The target is PTS ascorbate transporter subunit IIB, from Bacilli.

Target sequence: MKKVLTVCGLGQGTSLILKMNVEQALADNDYQADVENTDLSAASSMNADYIFTSNEIAESLKEHSAKVIIINSFFDMEEINEAIQQNVD

Starting minibinder sequence: SNMEIARLKKQIKGVYEKIVGQYKKAKKEAAGAPKKARDSIDRLHETARMTLQVVKKRKLTEDDLRTLLQEMKDMLNELKRLYRLAKKGELANQ

Computed backbone of the complex, before any changes:
């Protein structure tokens, strides 16, 4: 089972809303994954296969081993579905 | 319980109302700031508005609502921070 993190900073969107939408999109694409919302500082010490986040937060995760997937609009299900189809095995 | 869910939703709406007030102050004070800074202020308000719509339209657990309440408070605090920077003429450093 893949481990997925959703990470937001203040003023970019809530990580719970991104988590809920990523969970729905993964399910819609038949991927089995464990999704957890967290903040940037906790994410730095967590293992994950994928991280969904904003462009601004992604800069701080360059050293993380997870594949970082940038979402521009956390409320845009079409963008999130496409990102999963292009980036998640 | 239904009473705790209603209480949490009322609290979220209350924080949203404070966000709207703080947004107006920050937006006015930051009118001369760089576009990136002005956009950050607008994005906080829009994110808070969309969060309130999720609370109104989706069936959420008490734990979900507690998480969203805290995230709304964090957005309010960020707006206050941006407002203080704008007043000091330091928002261009964002």

Every structure and outcome here is computed rather than measured, and reflects how a model judges the interface it predicts.

## Candidate 1: M75Q

The starting design is the first template. What happens when its Met75, in helix 3, becomes glutamine?

Result: Predicted binding is about the same. Methionine only grazes target Thr14, whereas glutamine hydrogen-bonds to the backbone of target Gln12 and rests against Gly13. The new contacts bring no clear benefit, so Met75 stays.

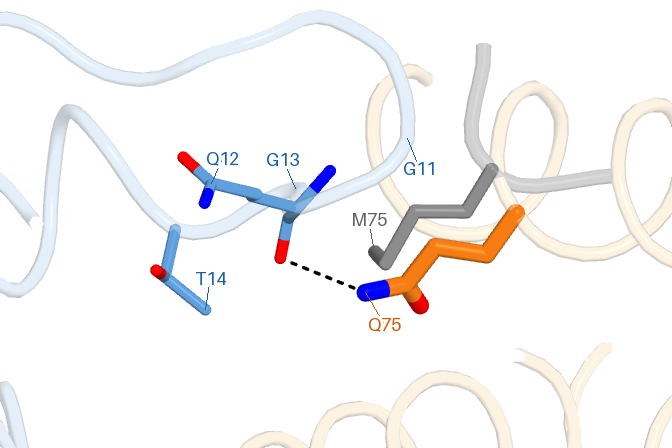
M75Q near target Gln12, Gly13 and Thr14, with the old side chain gray, the new one orange and target residues blue. Only one of the repeated predictions is pictured each time, with dashes for its possible hydrogen bonds; the text goes by what most predictions agree on, which may be fewer bonds.

## Candidate 2: M50R

How does the binder respond to a positive charge in place of Met50, in helix 2?

Result: Predicted affinity hardly moves. Both side chains lie against target Phe75, which suggests that arginine's long side chain can stand in for methionine beside the ring. The template is unchanged.

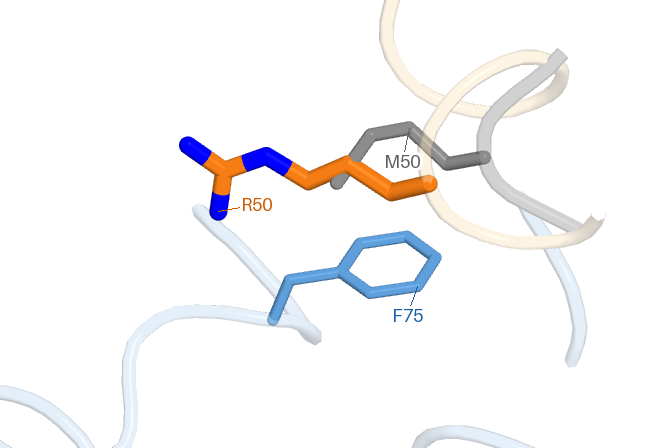
M50R beside target Phe75.

## Candidate 3: T51S

Serine lacks threonine's methyl group. What does this swap do at binder position 51, in helix 2?

Result: By the model, the candidate is about as likely to bind as the template. Threonine brushes target Thr14 and Ile17, and serine brushes these and Phe75. Binder Leu68 loses its contact with target Leu16 at no evident cost. Thr51 is retained.

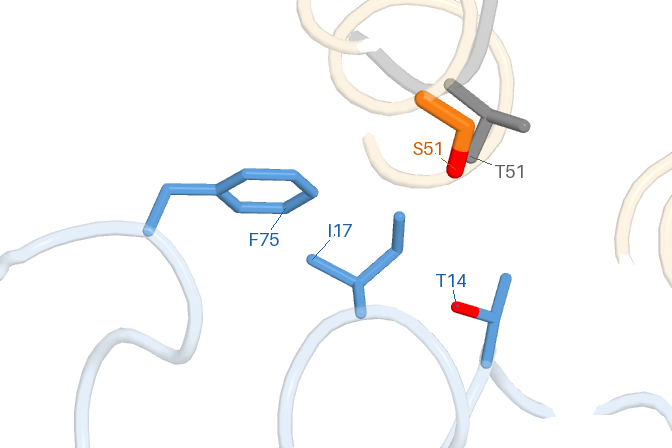
T51S with target Thr14, Ile17 and Phe75.

## Candidate 4: R58K

What follows when Arg58, in a binder loop, is exchanged for lysine?

Result: There is no real change in predicted binding. Arginine leans on target Met20 and hydrogen-bonds to Asn21, while lysine only skims both. Another long, positively charged side chain seems adequate even without the hydrogen bond. The template keeps Arg58.

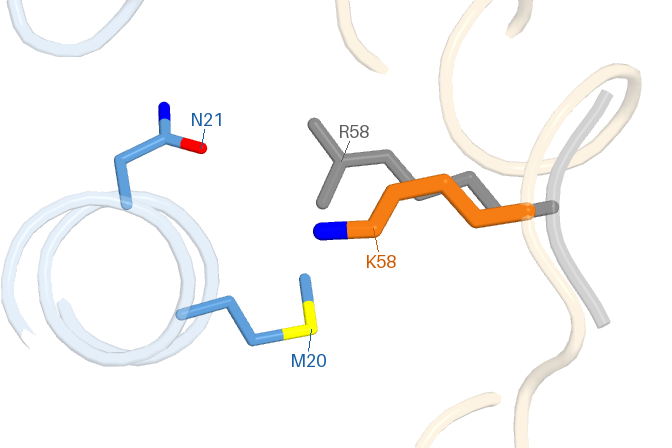
R58K with target Met20 and Asn21.

## Candidate 5: A37I

What is the effect of enlarging binder Ala37, in helix 2, to isoleucine?

Result: Predicted affinity stays level. Neither residue makes lasting contact with the target, so the added hydrophobic bulk probably has no partner there. The substitution is not carried forward.

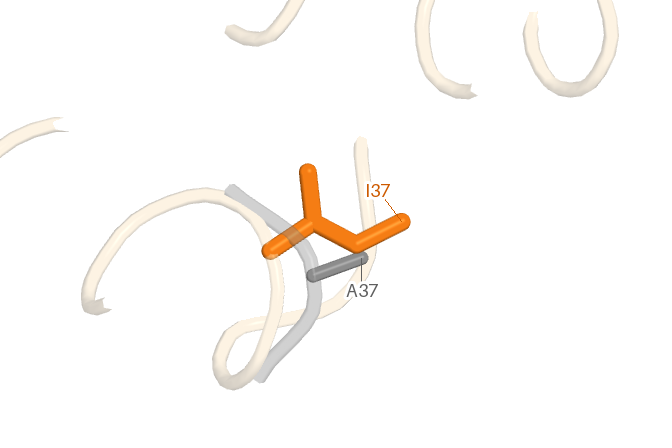
A37I, with no target residue close enough to be drawn.

## Candidate 6: L68F

How does an aromatic ring compare with leucine at binder position 68, in helix 3?

Result: Predicted binding is stronger. Leucine sits against target Leu16 and Ile17, and phenylalanine keeps both while reaching Met20. The larger side chain plausibly covers more of this hydrophobic face of a target helix. Elsewhere, binder Met75 gains contact with target Gln12, and binder Glu71 stops resting against target Thr14. L68F enters the template.

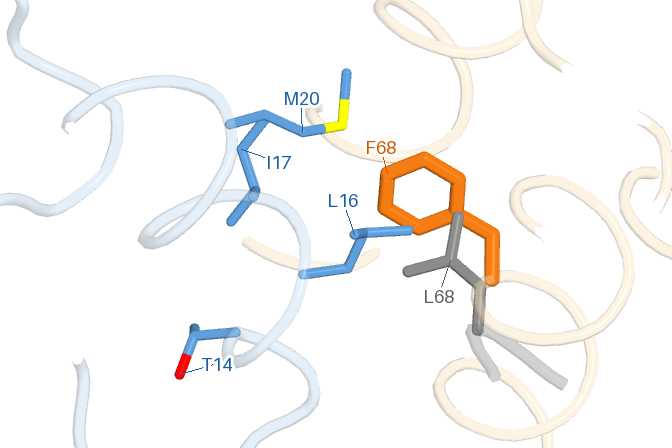
L68F among target Leu16, Ile17 and Met20.

## Candidate 7: R58F

With Phe68 in place, what does phenylalanine do at binder loop position 58?

Result: The candidate is far less likely to bind, by the model. Arginine contacts target Met20 and hydrogen-bonds to Asn21, but the variant cannot be placed reliably on the target. Losing a flexible, charged side chain may be responsible, though there are no trustworthy new contacts to examine. Arg58 stays.

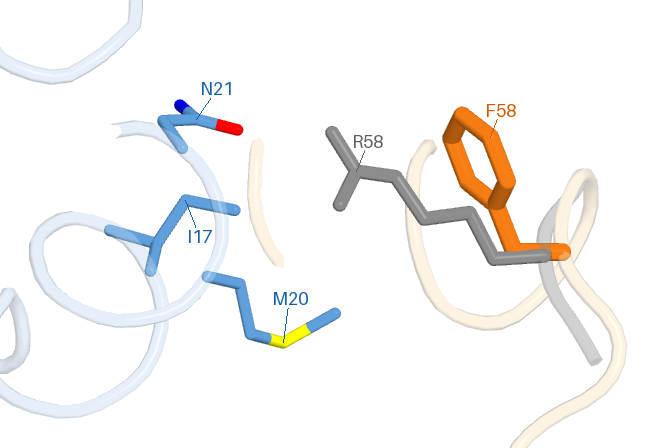
R58F laid onto the template's pose, near target Ile17, Met20 and Asn21.

## Candidate 8: M75S

What comes of shortening binder Met75, in helix 3, to serine?

Result: Predicted affinity is lower. In the current template, methionine lies against Gln12 and Gly13 in a target loop, which serine seems too short to reach steadily. The binder shifts, separating its Val54 from target Ile17 and its Glu71 from target Gly13. The template keeps methionine.

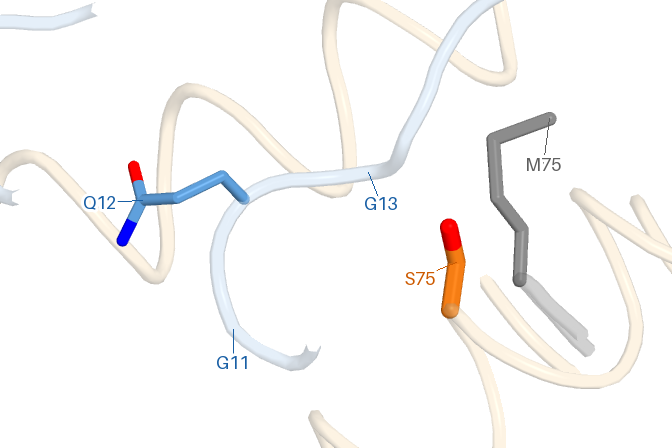
M75S near target Gly11, Gln12 and Gly13.

## Candidate 9: T47N

How does the design fare with asparagine replacing binder Thr47, in helix 2?

Result: The model makes this candidate more likely to bind. Threonine touches target Phe75 in the current template. Asparagine instead hydrogen-bonds to the backbone of target Gln12 and nestles against Thr14. Its amide probably suits this loop, where backbone groups are available as partners. Although binder Arg58 loses contact with target Met20, T47N joins L68F in the template.

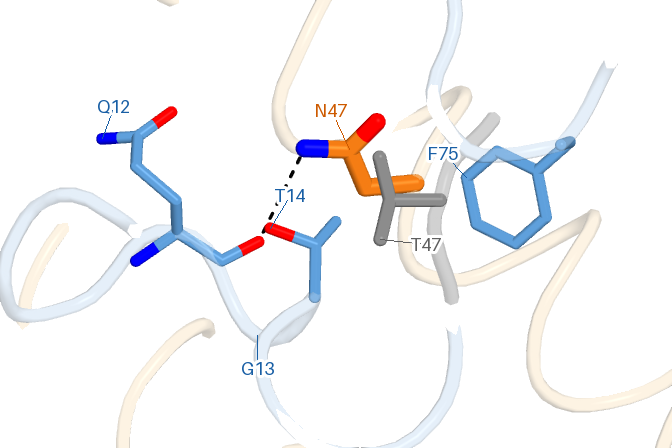
T47N with target Gln12, Thr14 and Phe75.

## Candidate 10: E71V

What happens when binder Glu71, in helix 3, gives way to valine?

Result: Predicted binding is much weaker. Glutamate touches target Gly13 and hydrogen-bonds to the backbone of Ser15 and Leu16, where a target helix begins. Free backbone NH groups at a helix start generally favor a carboxylate. Valine cannot accept such bonds, which may be why the model finds no dependable placement for the variant. Glu71 remains.

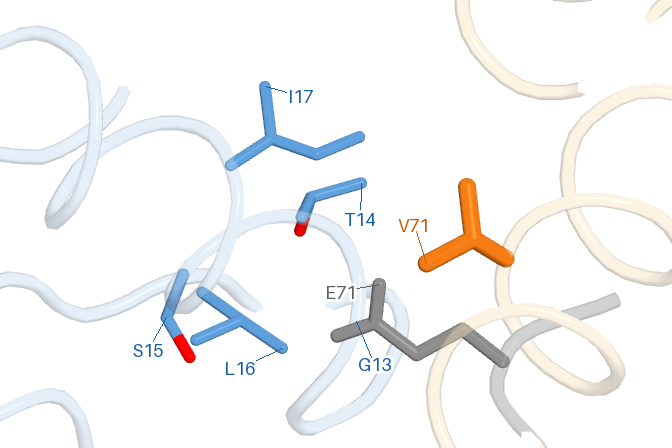
E71V near target Gly13, Ser15 and Leu16.

## Candidate 11: E71M

Methionine is closer to glutamate in length. How does it perform at binder position 71?

Result: Predicted affinity is far lower than the template's. Methionine touches target Gly13, Thr14, Ile17 and Phe75 but lacks glutamate's hydrogen bonds to Ser15 and Leu16. As the binder shifts, its Asn47 leaves target Gln12 and Thr14 for Phe75, its Met75 leaves target Gln12, and its Arg58 regains target Met20. Nonpolar contact apparently cannot replace the polar anchor, so the template stands.

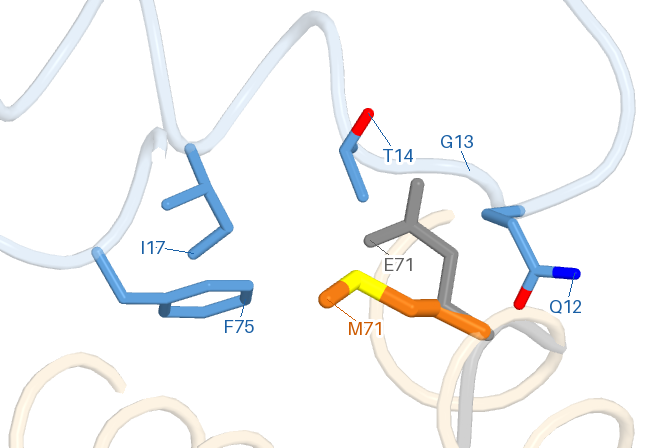
E71M, with the old binder laid onto the new pose, near target Gly13, Thr14, Ile17 and Phe75.

## Candidate 12: M75Y

What does tyrosine do in place of binder Met75, in helix 3?

Result: Binding becomes far less likely, by the model. Methionine fits against target Gln12 and Gly13, whereas the tyrosine variant has no reliable bound arrangement. A rigid ring may be too bulky beside this loop, but no contacts are available to confirm that. Met75 is kept.

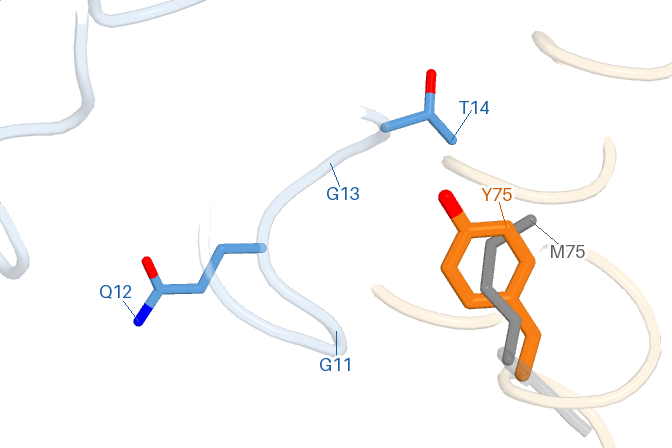
M75Y beside target Gly11, Gln12, Gly13 and Thr14.

## Candidate 13: D64Q

Binder Asp64, in helix 3, becomes a longer, neutral glutamine. How does the prediction respond?

Result: Predicted affinity is higher. Both residues rest on target Leu16, so the contacts alone do not explain the gain. A flexible, uncharged side chain may be a better neighbor for leucine than a short, charged one. D64Q is carried forward with T47N and L68F.

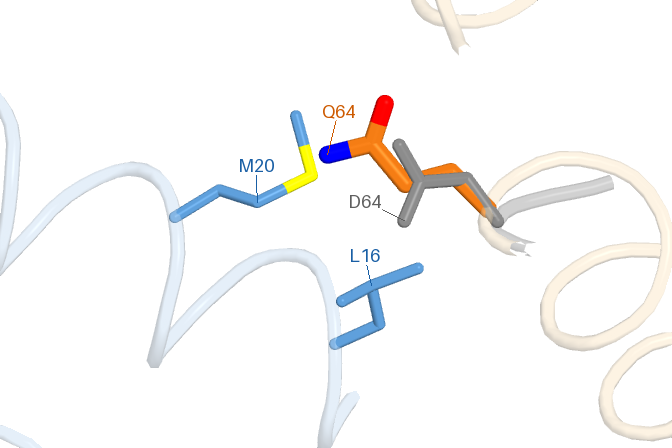
D64Q with target Leu16 and Met20.

## Candidate 14: R58I

How does isoleucine compare with arginine at binder loop position 58?

Result: It gives weaker predicted binding. Arginine hydrogen-bonds to target Asn21, while isoleucine makes no consistent target contact, and binder Val54 loses touch with target Phe75. Together with the lysine and phenylalanine candidates, this suggests a preference for a long, positively charged side chain over a hydrophobic one. Arg58 stays.

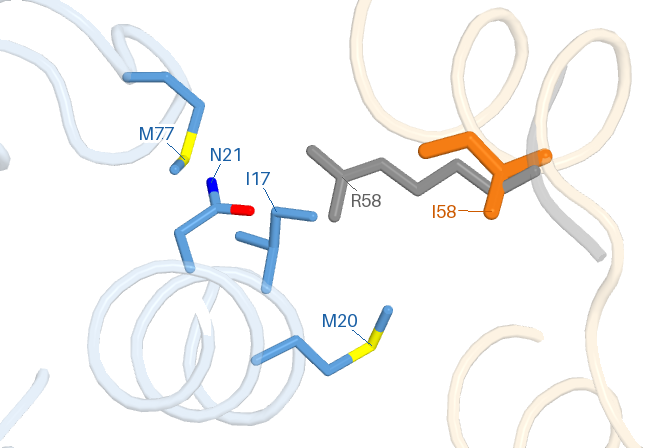
R58I near target Ile17, Met20, Asn21 and Met77.

## Candidate 15: E71R

What is the effect of reversing the charge of binder Glu71, in helix 3, with arginine?

Result: Predicted binding is far weaker. Glutamate contacts target Gly13 and accepts hydrogen bonds from the Ser15 and Leu16 backbone, but the model cannot settle on a position for the arginine variant. A positively charged donor is presumably a poor match for those NH groups. The template is unchanged.

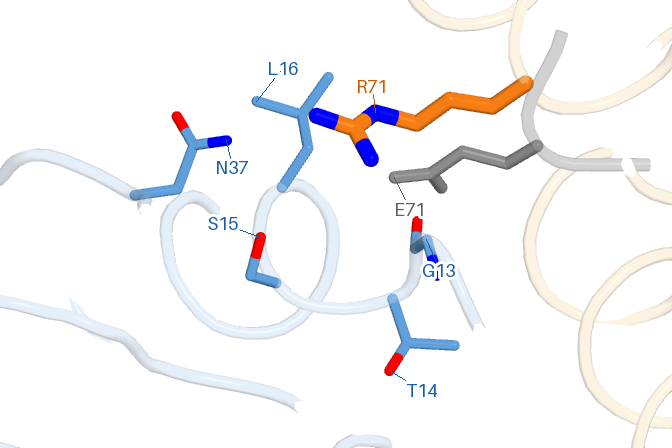
E71R near target Gly13, Thr14, Ser15 and Leu16.

## Candidate 16: Q64I

What happens when binder Gln64, in helix 3, is replaced by hydrophobic isoleucine?

Result: The candidate has much lower predicted affinity. Isoleucine touches target Leu16 as glutamine does, while binder Val54 loses contact with target Phe75. This modest change hardly explains so large a drop. Since aspartate also trails glutamine, reach and flexibility may matter more here than hydrophobicity. Gln64 is retained.

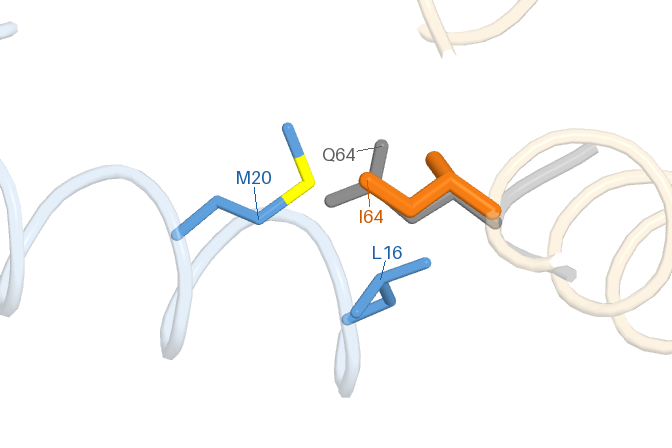
Q64I with target Leu16 and Met20.

## Candidate 17: M50Q

How does glutamine serve in place of binder Met50, in helix 2?

Result: Predicted binding is essentially unchanged. Glutamine lies against target Phe75, as methionine and arginine do, so this position appears to accept long, flexible side chains of differing polarity. The template keeps Met50.

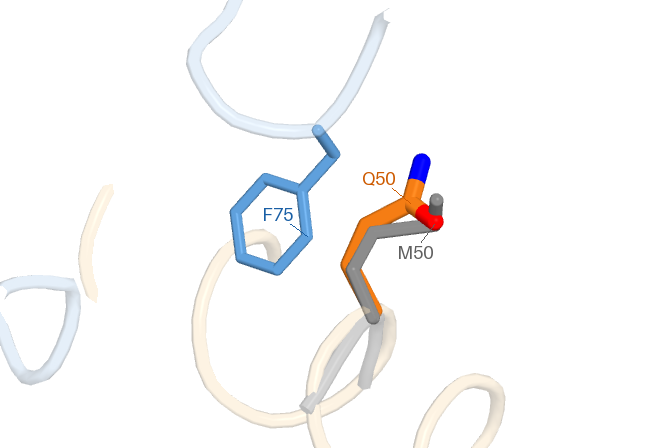
M50Q beside target Phe75.

## The best design

Candidate 13 is the best overall, carrying T47N, D64Q and L68F. Its predicted binding is far stronger than that of the starting design, and its interface is modelled with confidence.

Final sequence: SNMEIARLKKQIKGVYEKIVGQYKKAKKEAAGAPKKARDSIDRLHENARMTLQVVKKRKLTEDQLRTFLQEMKDMLNELKRLYRLAKKGELANQ

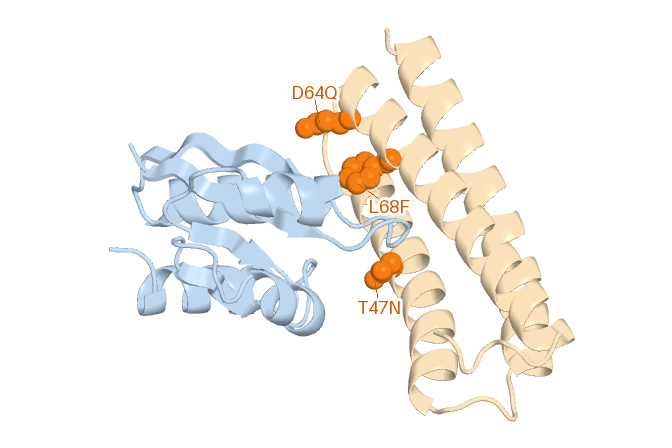
The whole final complex, with the target pale blue, the binder pale orange and the side chains from T47N, D64Q and L68F as orange spheres.

## What this target wants from a binder

The predictions favor polar partners where the target's loop runs into a helix. Binder Glu71 hydrogen-bonds to the backbone of target Ser15 and Leu16, and binder Asn47 to the backbone of target Gln12. Binder position 75 suits a long, flexible residue, methionine or glutamine, against target Gln12 and Gly13.

Along the target helix, they favor an aromatic ring at binder position 68 to cover target Leu16, Ile17 and Met20, and glutamine at binder position 64 beside target Leu16. Arginine or lysine suits binder position 58, near target Asn21. Binder Leu44, Val54 and Thr67 also line the interface, but their preferences are untested. The binder tolerates methionine, arginine or glutamine at position 50, against target Phe75, and the substitutions tried at its positions 37 and 51 make little difference.

By the model, the binder should above all avoid valine, methionine or arginine at position 71, isoleucine at 64, phenylalanine at 58 and tyrosine at 75. Serine at 75 and isoleucine at 58 also lower predicted affinity, though less severely.